The target is a DUF4180 domain-containing protein from Spirochaetia, possibly shown here as one domain of a longer protein. The binder is a nanobody of 118 residues. Both chains are numbered sequentially, so the nanobody numbers follow no antibody scheme.

Target sequence: MRFEIIERQGMSIARVKSHHVLIRDVDTALDLMADAYYQAKTRRLILDADAFDPRFFDLSTRLAGDILQKFVTYSVKLAIVGSFSQVTSKSLRDFIRESNQGTDIFFCNSDDEAVQRLAM

Starting nanobody: QVQLQESGGGLVQAGGSLRLSCAASGSISSIGFMGWYRQAPGKEREFVAAINSRGGTVYADSVKGRFTISRDNAKNTVYLQMNSLKPEDTAVYYCAVLGFLYGGPGYWGQGTQVTVSS

The two are predicted to dock like this:
Amino acid sequence: MRFEIIERQGMSIARVKSHHVLIRDVDTALDLMADAYYQAKTRRLILDADAFDPRFFDLSTRLAGDILQKFVTYSVKLAIVGSFSQVTSKSLRDFIRESNQGTDIFFCNSDDEAVQRLAM
Amino acid sequence: QVQLQESGGGLVQAGGSLRLSCAASGSISSIGFMGWYRQAPGKEREFVAAINSRGGTVYADSVKGRFTISRDNAKNTVYLQMNSLKPEDTAVYYCAVLGFLYGGPGYWGQGTQVTVSS
Repeated sequence: MRFEIIERQGMSIARVKSHHVLIRDVDTALDLMADAYYQAKTRRLILDADAFDPRFFDLSTRLAGDILQKFVTYSVKLAIVGSFSQVTSKSLRDFIRESNQGTDIFFCNSDDEAVQRLAM
Repeated sequence: QVQLQESGGGLVQAGGSLRLSCAASGSISSIGFMGWYRQAPGKEREFVAAINSRGGTVYADSVKGRFTISRDNAKNTVYLQMNSLKPEDTAVYYCAVLGFLYGGPGYWGQGTQVTVSS
């Protein structure tokens, strides 16, 4: 795992690069947030969708709710990058739409979108 | 559309090994996961392991260190190497395509029976 630092409008954003699944549960999410703050000095993160355990995107597991609440609790802004415009599940599309209307957790189709949302 | 065909199940003594295969036909998203669930009699289907197209893996705690998932992208095939098998691993094992496109498992195989005798 490595952090690529993006500077935008006076803010540091960490783009997380890994071949491994990084977020499997609340504990691994907390570890990643701590690593980003210690190593990259930021609470603004970009992750690929496939860095998450695929059960995260099955809302019936409650993993998304449990994990994302910790990002909000610790004031870590998160953008998740994937082809979300291609999602077929209505419940996941509705969840994404509601999350994207907030200020903390964004589901984005590109890195450029993710950087723009996080630099506000 | 995706169709999934499992193979490699059977009867094995405790401590033994089996290797399951799941061949996919059709297109698998380059971002999607392929993986395995299992269902024992009278129990709900439970997650076992998954692998994405970049080789990233995730395992249920009950199988960590004993099972290994791998993927051959050229053949659209995933494998589950099951070592140190226990009677509680007895179940029908189902291959699945899963990930954010479907909000969970999107396609299922027909299942292959694994029976571990004591």

The target site combines helix residues (A49, D50, P54, R55, F57, F84, Q86, L92) with loop residues (including H19, V21, R24, D53, S83 and T88). It is a greasy surface edged with charge, mostly acidic. In the starting model, binder F100 packs on target A49, F57, G82, S83 and F84, while binder F33 and L98 pack around target P54. Binder L101 packs on target Q86 and pairs with T88 through its backbone.

Every structure and every verdict on binding below is computed; none is measured. Each design is built on the parent sequence, the best predicted binder so far, and replaces it only if predicted to bind better.

## Design 1: G99Y/F100A

Both mutations sit in CDR3. G99 only grazes target P54 and F57, whereas F100 packs on A49, F57, G82, S83 and F84. A binder edited by G99Y/F100A is predicted to bind the target far less strongly, and the parent sequence stays. The model finds no reliable pose, so new contacts cannot be read. A likely factor is the loss of the large aromatic side chain at 100, though G99Y may share the blame.

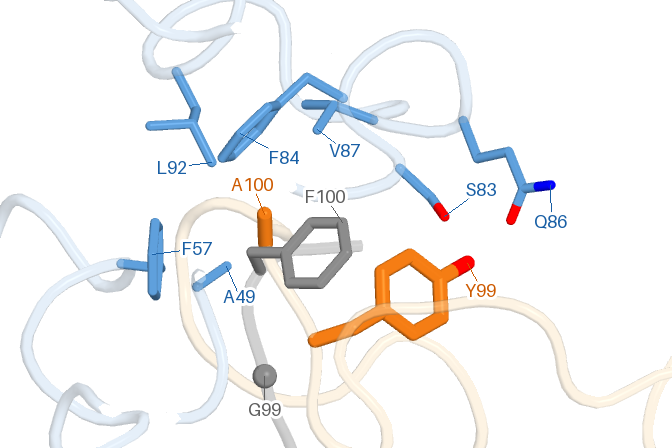
Close-up of G99Y/F100A near target A49, F57, F84 and L92, with the old side chains gray, the new ones orange and the target's residues blue. Here and below, any dashes link polar atoms that lie close in one sampled model; the description keeps to bonds found in a majority of the models.

## Design 2: L98I/F100I

L98 packs on target P54, and F100 fills the contact with A49, F57, G82, S83 and F84. The L98I/F100I variant is seemingly no different as a binder in the predictions, so the parent sequence is unchanged. I98 still packs on P54, and I100 keeps all of the old contacts except A49. Both new side chains remain hydrophobic, which probably explains the small effect.

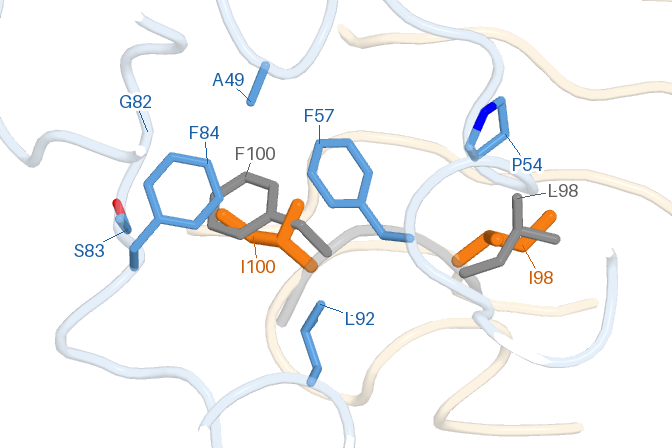
Close-up of L98I/F100I beside target A49, P54, F57 and F84.

## Design 3: G32A/F33H/L101K/Y102F

In CDR1, G32 has no steady target contact and F33 packs on target V21, D50 and P54. In CDR3, L101 packs on Q86 and its backbone hydrogen-bonds with T88, while Y102 lightly touches T88 and S89. The binder bearing these four mutations is predicted to stick to the target much worse than the parent sequence, which is retained. No dependable pose emerges. Swapping hydrophobic F33 and L101 for more polar side chains may contribute, but the four changes cannot be separated.

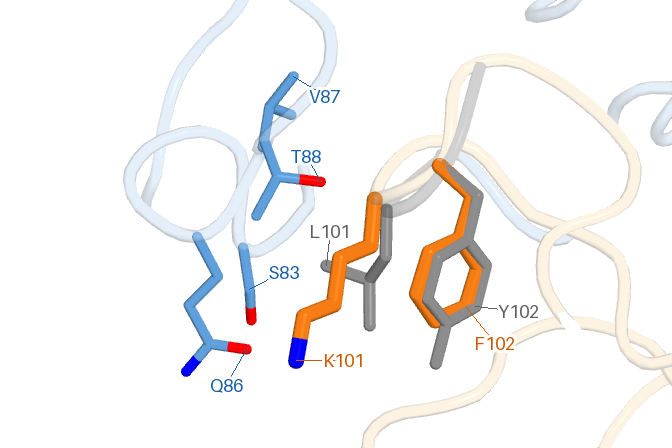
Close-up of L101K and Y102F near target S83, Q86, V87 and T88.

## Design 4: R54D/L98N/F100L/P105T

R54, in CDR2, forms a salt bridge with target D48 and D50. L98 packs on P54, F100 on the A49–F57–F84 surface, and P105 brushes D58. Introduced together, the four mutations give a predicted affinity that is badly compromised, and the parent sequence stands. The modelled placement is not trustworthy. R54D puts a negative charge where the target is already acidic, a plausible source of repulsion.

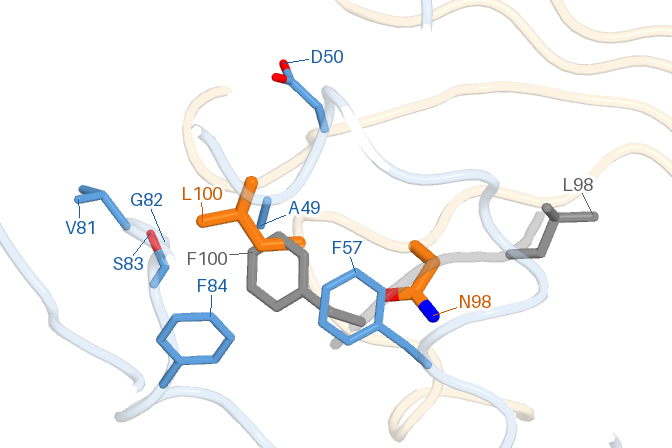
Close-up of L98N and F100L near target A49, D50, F57, S83 and F84.

## Design 5: F33L/L98K

F33 packs on target V21, D50 and P54, and L98 shares the P54 contact. With F33L/L98K in place, binding is predicted to be far weaker than for the parent sequence, which remains. Without a settled pose, no replacement contacts can be assigned. L98K probably suits the hydrophobic face of P54 poorly, although the effect of F33L is not isolated.

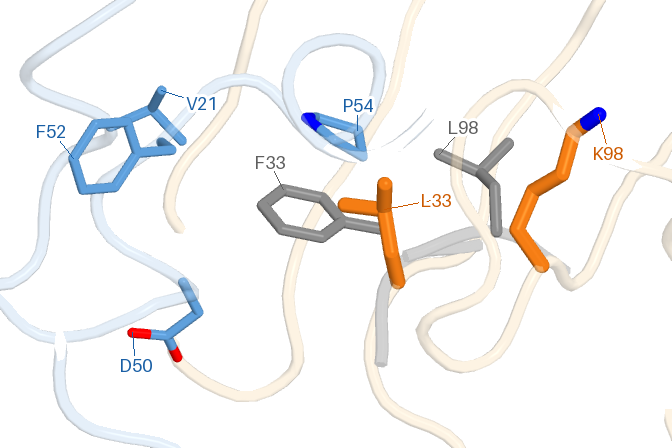
F33L and L98K laid onto the parent's pose, near target V21, D50, F52 and P54.

## Design 6: S53R/L98D/F100Y/Y102F

S53 has no steady target contact and L98 packs on target P54. F100 covers A49, F57, G82, S83 and F84, and Y102 skims T88 and S89. What this combination does to predicted binding is weaken it greatly, so the parent sequence is kept. The complex has no convincing pose. L98D brings charge to a greasy contact on an already acidic surface, which makes it one suspect among four.

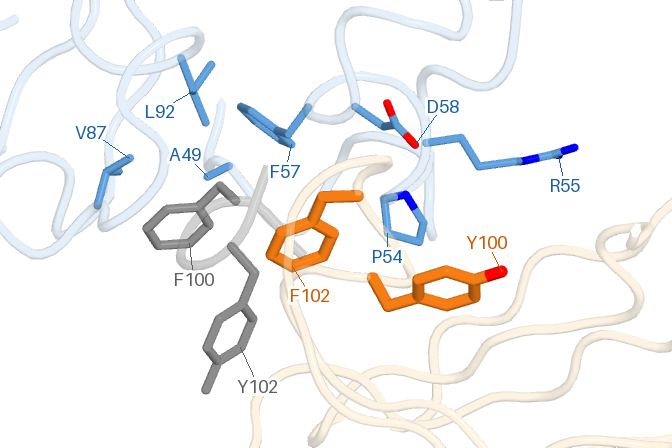
F100Y and Y102F laid onto the parent's pose, near target A49, P54, F57 and L92.

## Design 7: N52H/L98I

N52, in CDR2, hydrogen-bonds to the backbone of target D50, and L98 packs on P54. A binder edited by N52H/L98I is predicted to bind the target more strongly, and both mutations carry forward in a new parent sequence. H52 hydrogen-bonds to D50 and also packs on it, while I98 keeps the P54 contact. The larger side chain of H52 may explain the gain, since I98 does the same job as L98.

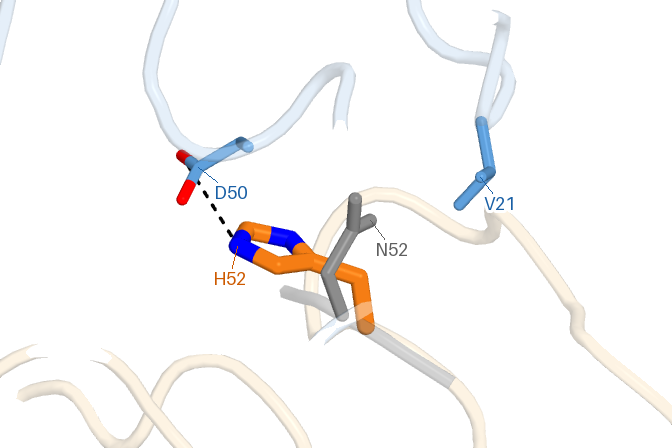
Close-up of N52H beside target V21 and D50.

## Design 8: F100Y/Y102F

F100 packs on target A49, F57, G82, S83 and F84; Y102 makes only light contact with T88 and S89. The F100Y/Y102F variant is seemingly a far stronger binder by prediction, and both mutations enter the parent sequence. Y100 retains every packing contact and adds a hydrogen bond to the backbone of S83. F102 touches the same residues as before. The added polar contact at 100 is the likeliest reason, though the pair is not split.

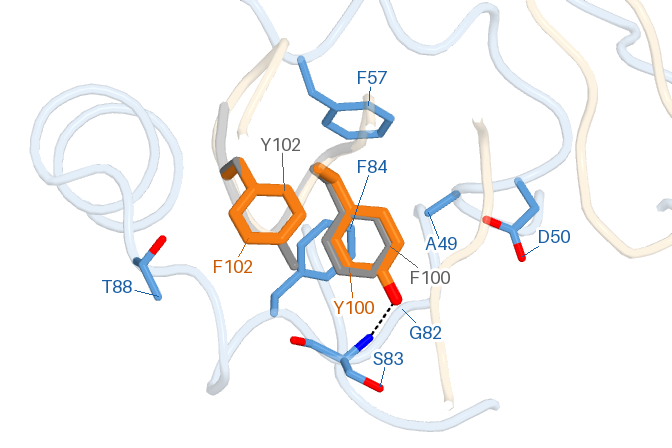
Close-up of F100Y/Y102F near target A49, F57, S83, F84 and T88.

## Design 9: G99M/L101N

In this parent, G99 has no steady target contact, while L101 packs on target Q86 and bonds with T88 through its backbone. The binder bearing G99M/L101N is predicted to stick to the target far worse than the parent sequence, which stays. Yet M99 still makes no steady contact, and N101 keeps the contacts of L101. The contacts therefore do not explain the drop.

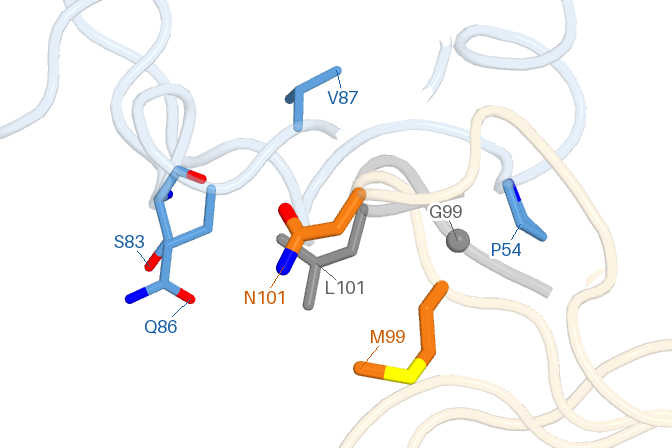
Close-up of G99M/L101N near target P54, S83, Q86 and V87.

## Design 10: G56N/V58L/I98E/G104S

In CDR2, G56 grazes target H19, H20 and V21, and V58 packs on V21, R24 and D53. In CDR3, I98 packs on P54 and G104 brushes F57 and D58. Together the four mutations give a predicted affinity that is severely compromised, and the parent sequence holds. No pose can be relied on. I98E sets a negative charge against a hydrophobic contact in acidic surroundings, a probable but unisolated cause.

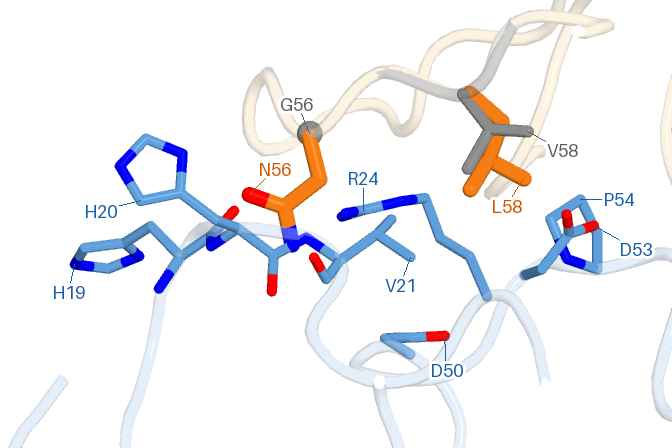
G56N and V58L laid onto the parent's pose, near target H19, V21, R24 and D53.

## Design 11: G103R/G104Y

These neighboring CDR3 glycines lie lightly against the target: G103 near F57, D58, S89 and L92, and G104 near F57 and D58. With G103R/G104Y in place, binding is predicted to be much weaker than for the parent sequence, which is unchanged. The model gives no firm pose. Two bulky side chains probably crowd a place occupied by two very small residues.

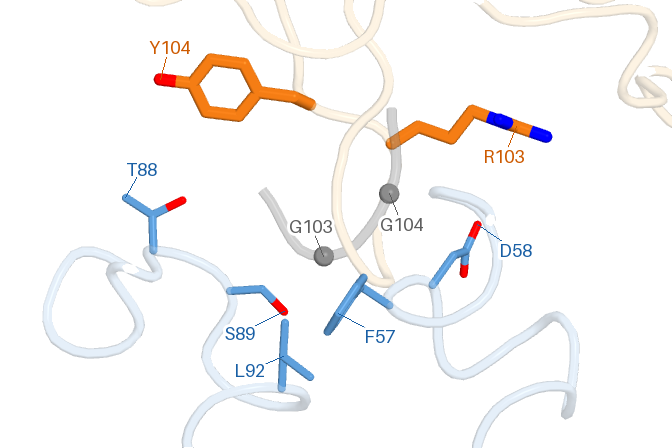
G103R/G104Y laid onto the parent's pose, near target F57, D58, S89 and L92.

## Design 12: F33P/Y59R/Y100S/P105V

F33 packs on target V21 and P54, Y59 lightly touches R55, and P105 brushes D58. Y100 packs on A49, F57, G82, S83 and F84 and bonds to the S83 backbone. What these four mutations do to predicted binding is weaken it heavily; the parent sequence remains. The pose is unresolved. Removing aromatic side chains at both 33 and 100 likely costs much of the packing.

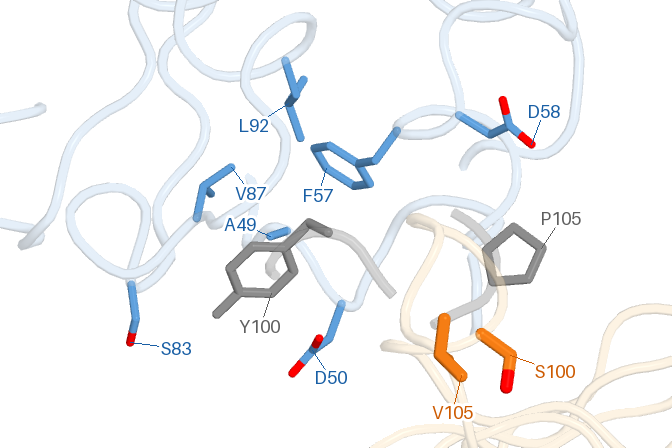
Y100S and P105V laid onto the parent's pose, near target A49, F57, D58 and S83.

## Design 13: S53R/R54H/T57I/V58T

All four mutations are in CDR2. S53 has no steady target contact, R54 forms a salt bridge with target D50, T57 slightly touches V21, and V58 packs on V21, R24 and D53. A binder with this set is predicted to bind more strongly, and all four mutations join the parent sequence. H54 gives up the salt bridge and packs on H19. T58 packs on D53 and P54 and hydrogen-bonds to D53, a polar match that may help. R53 and I57 change little in contact, and no single mutation can be credited.

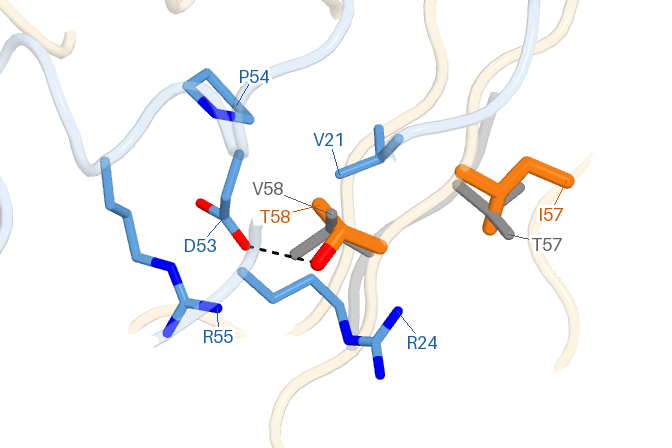
Close-up of T57I and V58T near target V21, R24, D53 and P54.

## Design 14: T58I/Y59F

T58 hydrogen-bonds to target D53 and packs on D53 and P54, while Y59 lightly touches R55. The T58I/Y59F variant is seemingly a weaker binder in the predictions, and the parent sequence stays. I58 packs on V21, R24 and D53 but loses the hydrogen bond; F59 still only grazes R55. The missing polar contact with D53 is the likelier reason.

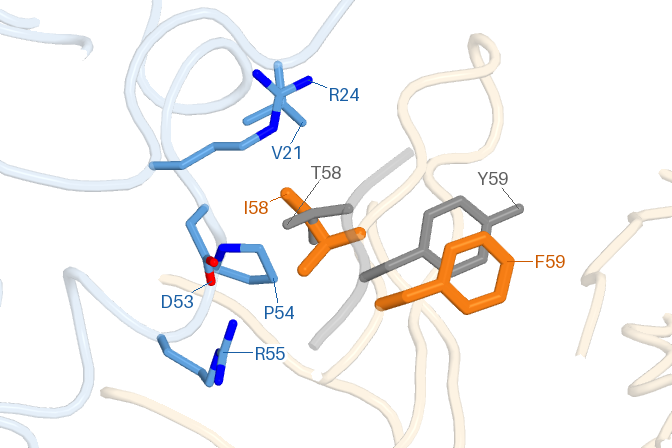
Close-up of T58I/Y59F near target V21, R24, D53, P54 and R55.

## Design 15: F102Q/G103H

F102 skims target T88 and S89, and G103 lies lightly against F57, D58, S89 and L92. The binder bearing F102Q/G103H is predicted to stick to the target far worse than the parent sequence, which is retained. No stable placement is found. The bulk of H103 in place of glycine may be hard to accommodate, but F102Q could also matter.

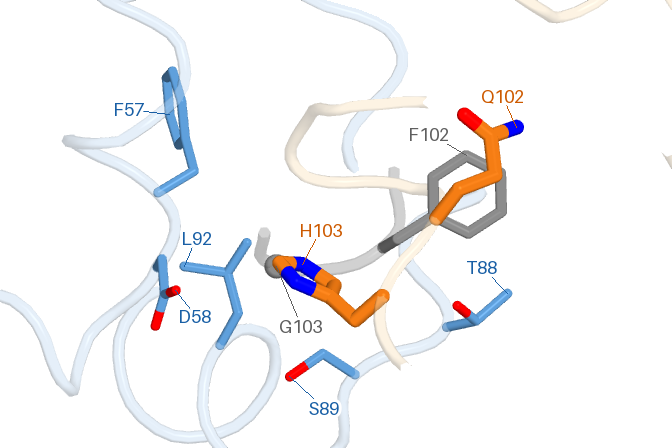
F102Q/G103H laid onto the parent's pose, near target F57, D58, T88 and S89.

## Design 16: G55N/Y100L

G55 barely meets target H19, while Y100 packs on A49, F57, G82, S83 and F84 and bonds to the S83 backbone. Introduced together, G55N/Y100L give a predicted affinity that is greatly reduced, so the parent sequence stands. The model offers no pose to interpret. L100 is hydrophobic but lacks the aromatic ring and hydroxyl of tyrosine, a likely loss, with G55N as a possible second cause.

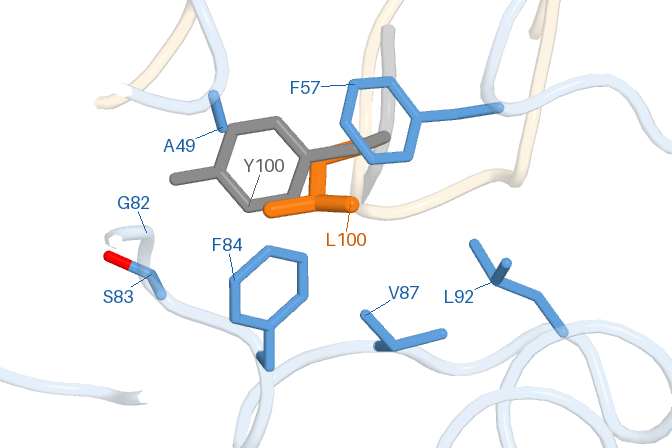
Close-up of Y100L near target A49, F57, S83, F84 and L92.

## The best design

The best predicted binder is the parent sequence set by design 13. Relative to the start it carries N52H, S53R, R54H, T57I, V58T, L98I, F100Y and Y102F, and its predicted binding is far stronger.

Final nanobody: QVQLQESGGGLVQAGGSLRLSCAASGSISSIGFMGWYRQAPGKEREFVAAIHRHGGITYADSVKGRFTISRDNAKNTVYLQMNSLKPEDTAVYYCAVIGYLFGGPGYWGQGTQVTVSS

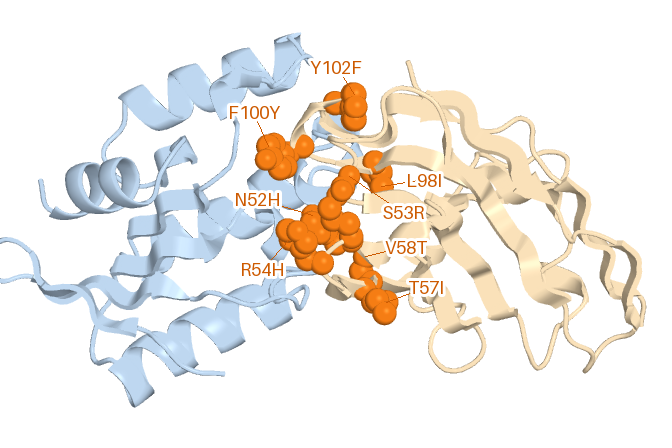
The whole final complex, with the target pale blue, the binder pale orange and the side chains that differ from the start as orange spheres.

## What this target wants from a binder

The predictions favor a large aromatic side chain at binder position 100, set against target A49, F57 and F84. Tyrosine looks best because it adds a hydrogen bond to the S83 backbone. Isoleucine is tolerated in one early pair, while the designs with alanine, serine or leucine all fall sharply, always alongside other mutations.

Position 98 calls for a compact hydrophobic residue against target P54. Leucine and isoleucine both serve; every design with asparagine, lysine, aspartate or glutamate there does far worse. Position 33 appears to want phenylalanine, since designs with histidine, leucine or proline all fail, though never as single changes.

In CDR2, polar side chains that meet the target's acidic residues look useful: H52 at D50 and T58 at D53. The salt bridge from R54 seems dispensable, since H54 packs on H19 in a better design, but aspartate at 54 is best avoided.

L101 is best left alone, as its backbone pairs with T88 and both designs that change it do badly, one for no visible reason. The glycines at 55, 56, 99, 103 and 104 are also safer kept. Every design that enlarges one is predicted to bind far worse, although only the G103R/G104Y pair points to glycines alone.